The target is a STAS domain-containing protein from Chloroflexota.

Target sequence: MSDSESSICLHPNGYIEVIFRGVVRSSRLAELIEEAQRLSEKYSSINVLIDGRNGATSRTARSFSTMMRMGRFPNVTQLIILTTDDPARIDAIRGPGVVTSILTSALGFRPIYTSDEAEARRLAAKK

Starting nanobody sequence: QVQLQESGGGLVQAGGSLRLSCAASGSTFNIFVMGWYRQAPGKQRELVAAITSDGYTVYANSVKGRFTISRDNAANTVYLQMNSLKPEDTAVYYCNVMQFVGPRRRQGYWGQGTQVTVSS

Structure prediction before any mutation:
Amino acid sequence: MSDSESSICLHPNGYIEVIFRGVVRSSRLAELIEEAQRLSEKYSSINVLIDGRNGATSRTARSFSTMMRMGRFPNVTQLIILTTDDPARIDAIRGPGVVTSILTSALGFRPIYTSDEAEARRLAAKK
Amino acid sequence: QVQLQESGGGLVQAGGSLRLSCAASGSTFNIFVMGWYRQAPGKQRELVAAITSDGYTVYANSVKGRFTISRDNAANTVYLQMNSLKPEDTAVYYCNVMQFVGPRRRQGYWGQGTQVTVSS
């Protein structure tokens, strides 16, 4: 899958939904960050759901520096990351250090990880 | 406010080594990332290495295996050991520190920069 197929929208249930496809390179990451900022600025508080079952951010210095430079989300209160626990999809790009550090830097708190889609959507919709 | 004091730059022959230091002082609570960027003439500033408060490190591909970042959390000091230096490493090196100043607020600080020049 190409990271150009990654998407972001405001979900009808009142949260920002990000869907990662493939390895999201730093240029695509920057685009997704800008759109998340634009969507989130309309709200005093909003949650974000990242569907990472079929994609993730690259674990490069460039992606880290992009998130550090651009990743300001003052109105995001909860970040939920929907993952896969399928062993056949084990990939180095989901290493906890880079992803955790980037997301912690962007949000100032730890994300919630789950492989349960219904739970992820329930958490994202929670006020 | 955080103040940064850099040291360790200079002129060195290719193949040589330098150690950069950056000490943070002032209101240094909740510093969660310390790192080094560099900027060569006519180029954009790029990340060289960063280290988180829990010890995770990130390196630019061009410096992996040659440079080592470390930090002393008690002293709020970050170090960059630069070995096997090449002329391409010539740049001004900037210390960068990121601090949580609220639950979802962060503040970055930059050093004045220190010149590293690698002669062939």

All structures and binding outcomes described here are computed predictions, and none has been measured.

With F32R, F100G and R106N in place, the target is predicted to be engaged worse than by the starting nanobody, which remains the working design. The changes remove aromatic rings from CDR1 and CDR3, but neither molecule is placed reliably on the target, so no contact explains the result.

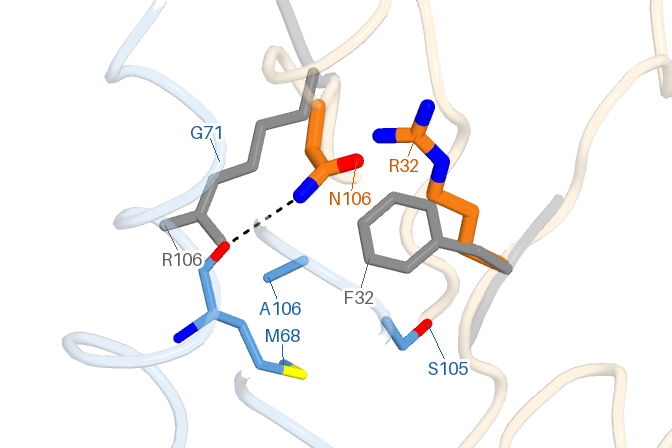
R106N and F32R near target Met68, Gly71, Ser105 and Ala106, with the old binder laid onto the new pose, old side chains gray, new ones orange and target residues blue. Here and below, any dashes link polar atoms that lie close in one sampled model; the discussion ignores those that don't recur across predictions.

After V33D, F100N and P103W, the binder is expected to hold the target more loosely than the working design does. Two hydrophobic loop residues turn polar and a CDR3 proline becomes bulky, while the binding mode stays unresolved.

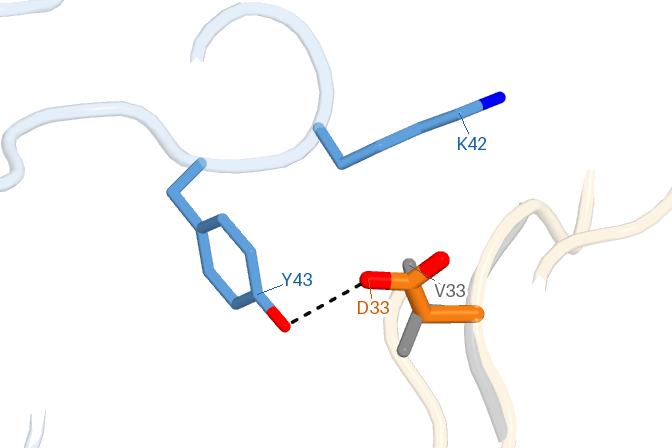
V33D near target Lys42 and Tyr43, with the old binder overlaid on the new pose.

With Y56R, V58F and M98F, the modelled binder holds the target less firmly. A positive charge in CDR2 and new rings in CDR2 and CDR3 yield no dependable pose to interpret.

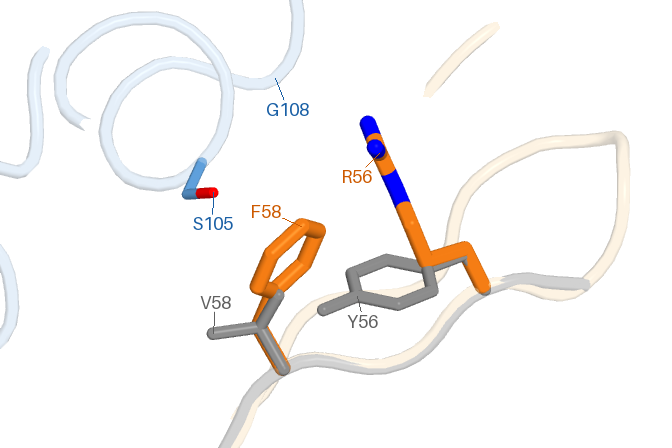
V58F and Y56R near target Ser105 and Gly108, overlaid in the new pose.

The binding prediction for V33H, P103Y and R106V is a loss. These changes add rings to CDR1 and CDR3 and remove a charge, but their contacts remain uncertain.

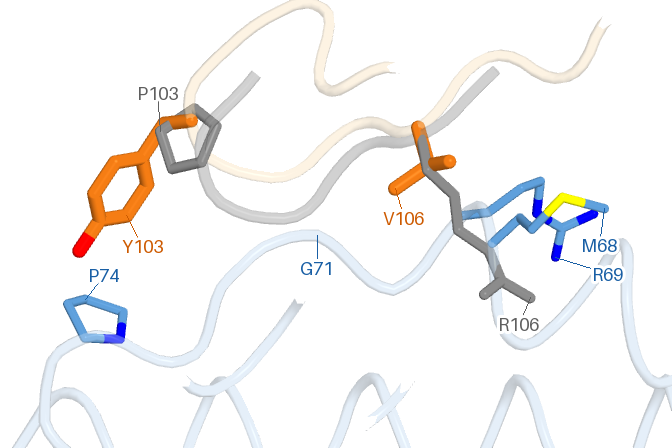
R106V and P103Y near target Met68, Arg69, Gly71 and Pro74, overlaid in the new pose.

With V33I, A50L and T52R in place, predicted engagement is worse than for the working design. Larger side chains in CDR1 and CDR2 again leave the placement unsettled, and the starting sequence is retained.

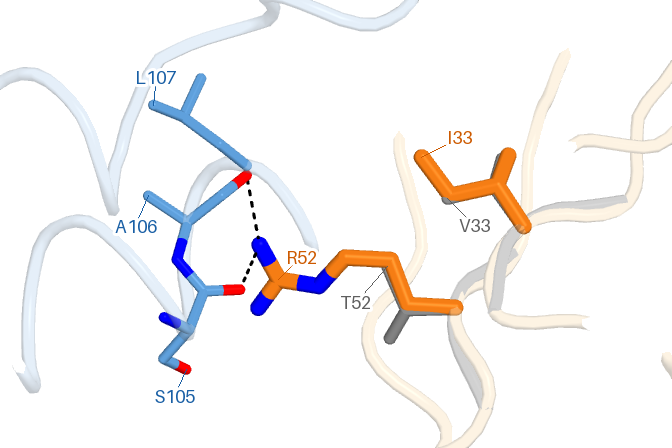
T52R and V33I near target Ser105, Ala106 and Leu107, overlaid in the new pose.

After F32R alone, the binder is predicted to hold on far more tightly, and this becomes the working design. A well-defined pose appears, in which Arg32 of CDR1 hydrogen-bonds to the backbone of target Thr104 and Ser105. Unlike phenylalanine, arginine can donate hydrogen bonds to the carbonyls exposed at a helix end, which plausibly anchors the binder. In the first design, F100G and R106N together evidently mask this benefit.

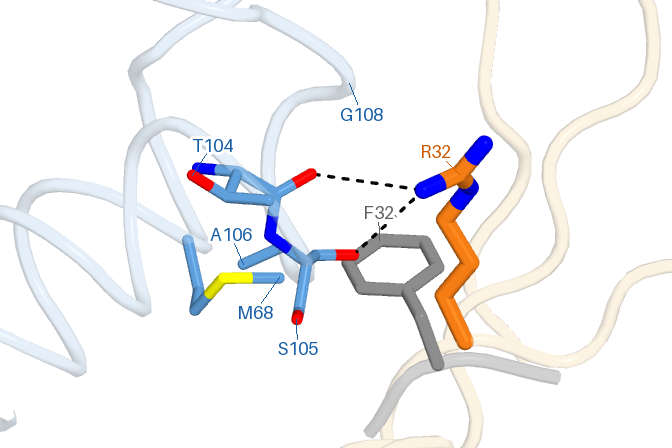
F32R with target Met68, Thr104, Ser105, Ala106 and Gly108.

With T28I, G102R and R105V, the binder is expected to grip more firmly, and all three changes are carried forward. None of these CDR1 and CDR3 positions touches the target consistently, before or after, so the effect may be indirect. Binder Thr52 and Asp54 gain hydrogen bonds to target Ser101, and binder Arg106 gains one to the backbone of target Ala106. Meanwhile, binder Arg32 loses its bond to target Ser105, and binder Val33 and Thr52 lose some packing.

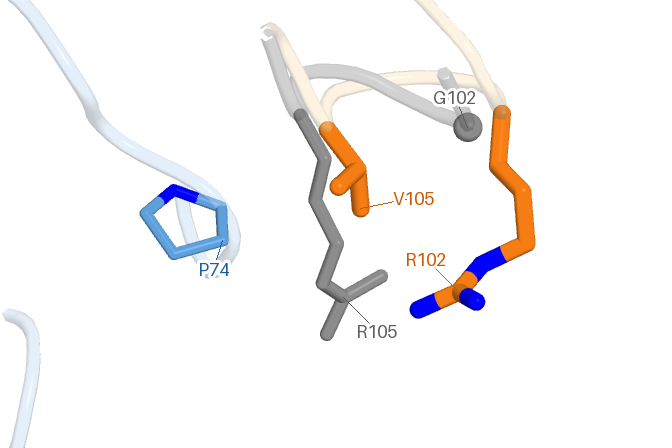
R105V and G102R with target Pro74.

The computed outcome for V101I, R104G and R106N, all in CDR3, is a gain, giving a new working design. Binder Arg104 lies against target Pro74, Thr77 and Phe109 and bonds to the Val76 backbone, whereas Gly104 forms backbone-to-backbone hydrogen bonds with target Phe73 and Leu107. Glycine probably lets the main chain approach closely. Binder Asn106 keeps only the arginine's bond to the target Ala106 backbone, but no longer puts a positive charge beside target Arg72. Binder position 101 makes no lasting contact either way, and no single change can be credited.

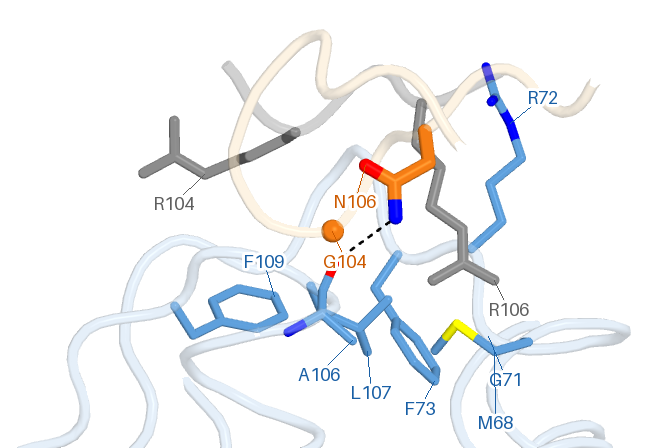
R106N and R104G with target Arg72, Phe73, Ala106, Leu107 and Phe109.

With G104W in place, the target is predicted to be engaged far worse than by the working design. The tryptophan keeps both backbone bonds, adds a bond to the target Val76 backbone, and nestles among target Phe73, Val76, Leu79, Leu103, Leu107 and Phe109. However, binder Arg102 and Pro103 lose their packing against target Pro74 and Gly108, respectively. The ring may fit only at a cost to the surrounding loop, and glycine is kept.

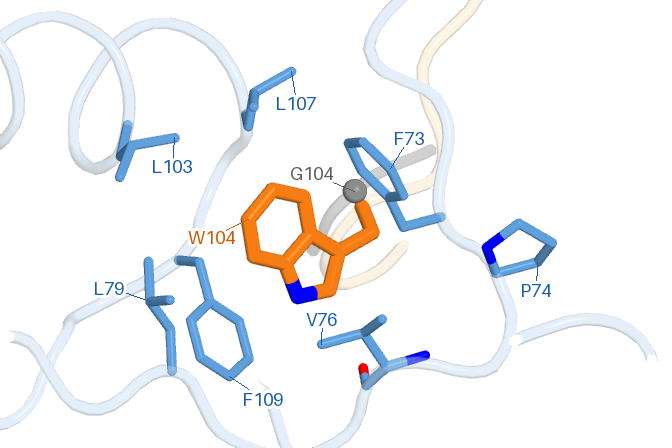
G104W with target Phe73, Val76, Leu79, Leu103, Leu107 and Phe109.

After V33F, M98F and N106W, the modelled hold is looser than that of the working design. Binder Phe33 retains contact with target Phe64 and Met68 but loses Ala106, while binder Phe98 rests against Met68, which the methionine only grazes. Binder Trp106 trades the bond to target Ala106 for one to the Gly71 backbone and packing against Met68, Arg72 and Leu107. Three large rings may crowd target Met68, although the contacts do not establish the cause.

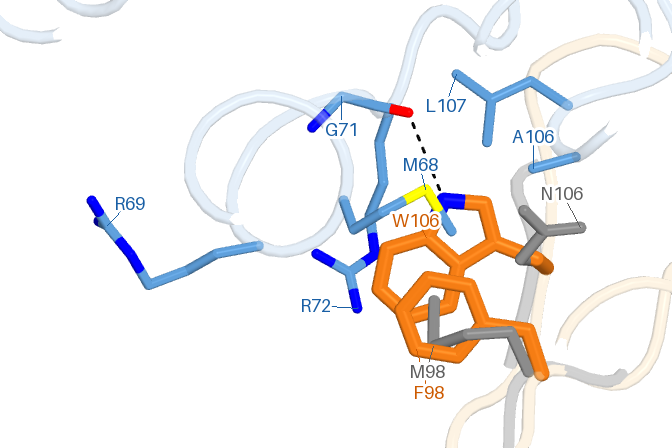
N106W and M98F with target Met68, Gly71, Arg72, Ala106 and Leu107.

With F100G, the binder is predicted to hold the target more firmly, and the change joins the working design. This CDR3 position gives up its contact with target Gly108. Binder Arg32 now lies against target Leu107 and bonds to its backbone, binder Tyr56 shifts from target Phe64 to Ile102, and binder Pro103 leaves target Gly108. Removing the ring may give the arginine room to settle at the helix end.

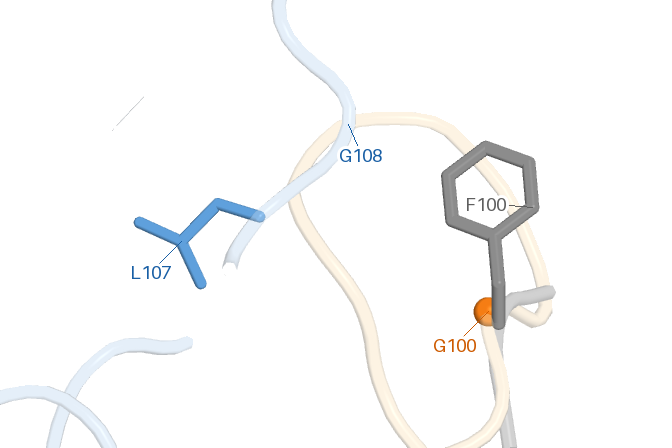
F100G with target Leu107 and Gly108.

The binding prediction for Y59I, G104P and N106L is a large loss. Binder Pro104 touches target Phe109 but lacks the backbone bonds to Phe73 and Leu107, as might be expected of a rigid residue without an amide hydrogen. Binder Leu106 exchanges the bond to target Ala106 for a backbone bond with Gly71 and contact with Leu107. Binder position 59 loses a glancing contact with target Ala61, and binder Arg32 loses its hydrogen bond. Proline is a plausible cause, but it is not tested alone.

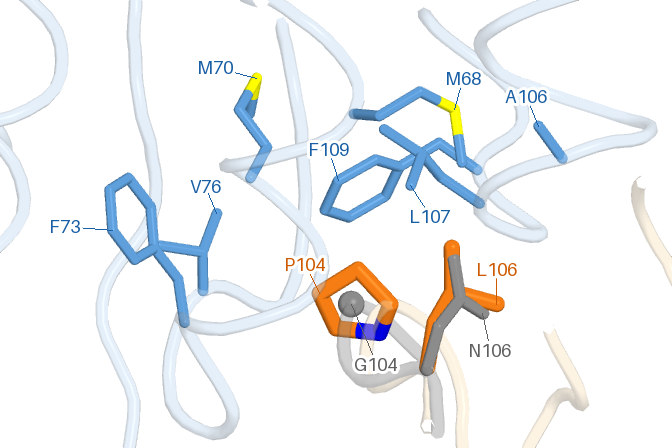
G104P and N106L with target Met68, Phe73, Ala106, Leu107 and Phe109.

With R32I, P103Y and G104L in place, computed engagement is far worse than for the working design. The nanobody adopts a different pose, with its residue 32 moving from target Ala106, Leu107 and Gly108 to Arg59, Thr60, Ala61 and Phe64. Binder Tyr103 loses the proline's contact with target Phe109, and binder Leu104 meets target Val23 instead of pairing with the backbone. Losing the hydrogen bonds of binder positions 32 and 104 together may underlie the move.

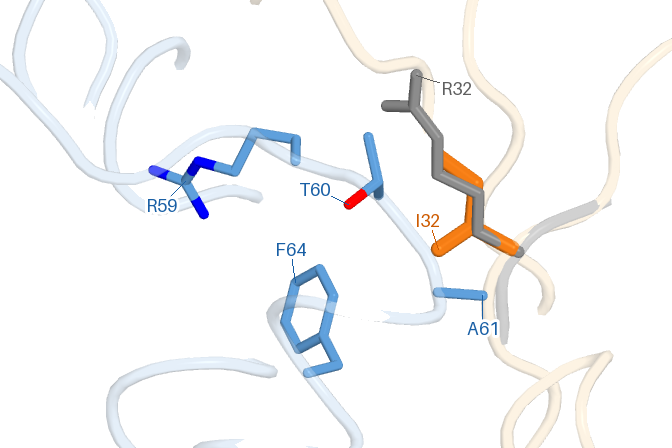
R32I with target Arg59, Thr60, Ala61 and Phe64, overlaid in the new pose.

After R32D, the binder is expected to hold on far more loosely, and it can no longer be placed reliably. Aspartate is short and negatively charged, and cannot donate arginine's hydrogen bond to the target Leu107 backbone. It is probably also repelled by the carbonyls at this helix end.

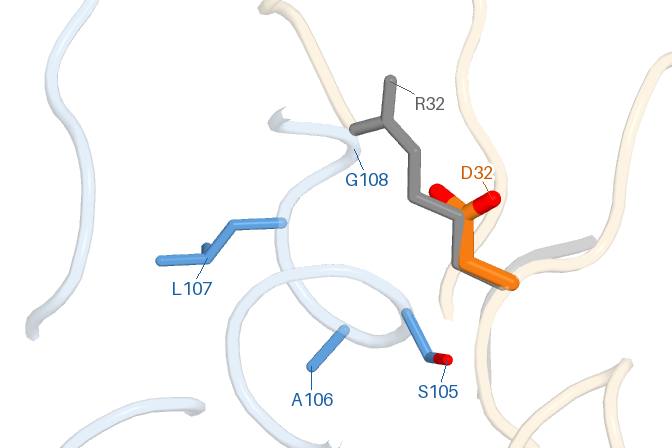
R32D laid onto the earlier pose, with target Ser105, Ala106, Leu107 and Gly108.

With G104W, now in the presence of binder Gly100, the modelled binder holds the target less firmly than the working design does. The backbone bonds again survive, and the ring contacts target Phe73, Val76, Leu79 and Phe109, but binder Arg102 loses its bond to the target Pro74 backbone. Once more, added bulk appears to disturb the neighbouring loop residues.

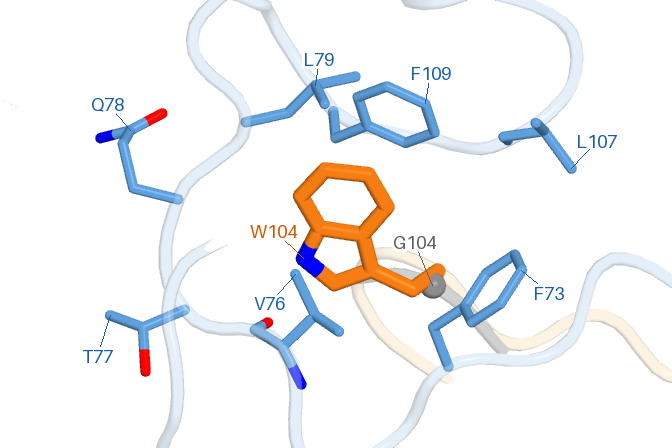
G104W with target Phe73, Val76, Leu79, Leu107 and Phe109.

The computed outcome for R32L, R102K and P103R is a large loss. No dependable pose remains in place of the one where binder Arg32, Arg102 and Pro103 meet target Leu107, Pro74 and Phe109, respectively. Leucine's inability to form side-chain hydrogen bonds fits the other results at binder position 32, though the CDR3 changes may contribute.

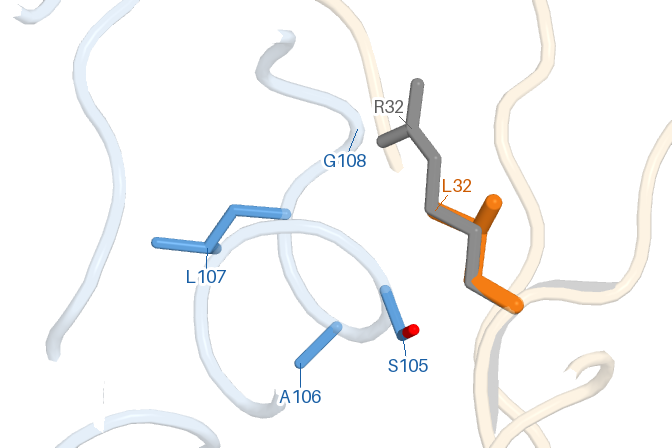
R32L laid onto the earlier pose, with target Ser105, Ala106, Leu107 and Gly108.

With D54N in place, the target is predicted to be engaged about as well as by the working design, which is retained. Either side chain at this CDR2 position hydrogen-bonds to target Ser105, suggesting that the charge is dispensable. Binder Arg32 loses its packing against target Ala106 without evident cost.

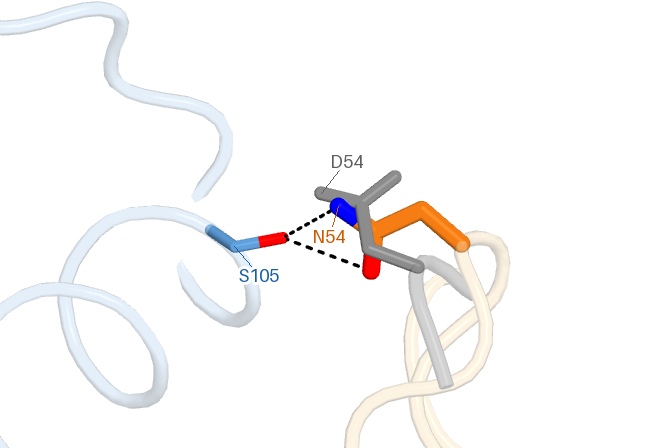
D54N with target Ser105.

The best design overall carries T28I, F32R, F100G, V101I, G102R, R104G, R105V and R106N. Its interface is modelled with confidence, and it is predicted to bind far better than the starting nanobody. It includes all three changes of the unsuccessful first design, showing how much the effect of a change depends on the surrounding sequence.

Final sequence: QVQLQESGGGLVQAGGSLRLSCAASGSIFNIRVMGWYRQAPGKQRELVAAITSDGYTVYANSVKGRFTISRDNAANTVYLQMNSLKPEDTAVYYCNVMQGIRPGVNQGYWGQGTQVTVSS

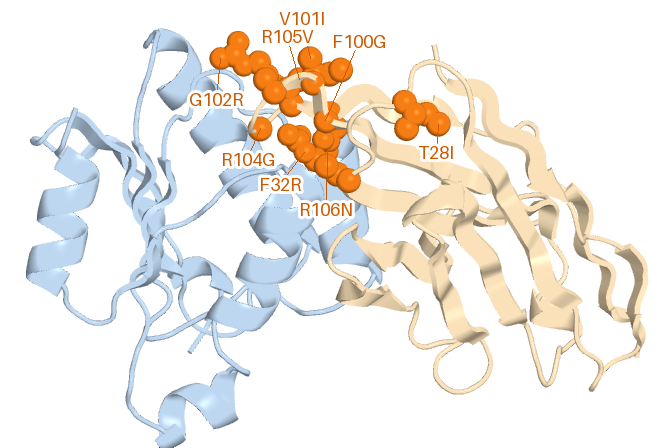
The final complex, with the target pale blue, the binder pale orange and side chains that differ from the start as orange spheres.

Against this target, the predictions favor a binder that hydrogen-bonds to exposed backbone around target Ala106 and Leu107 and in the loop bearing Phe73 and Pro74. The clearest preferences in the binder are arginine at position 32, as a long, positively charged donor, and glycine at 104, for close main-chain pairing. Glycine also outperforms phenylalanine at 100 in the remodelled CDR3. Binder Arg102 and Asn106 add bonds to the target backbone, and binder Pro103 and Val105 cover target Phe109 and Pro74, although none of these is tested alone.

Elsewhere, binder Val33, Tyr37, Leu47, Ala50, Val58 and Met98 present a largely hydrophobic surface to target Ala61, Phe64, Ser65 and Met68. Binder Thr52 and Tyr56 lie along the target helix bearing Ser101, Ile102 and Ser105, where either aspartate or asparagine at binder position 54 supplies a hydrogen bond. The predictions disfavor acidic or hydrophobic replacements for binder Arg32, tryptophan and probably other bulky residues or proline at 104, and simultaneous aromatic replacements at 33, 98 and 106. On the whole, they favor preserving the backbone hydrogen bonds and the fit of CDR3 over adding hydrophobic bulk.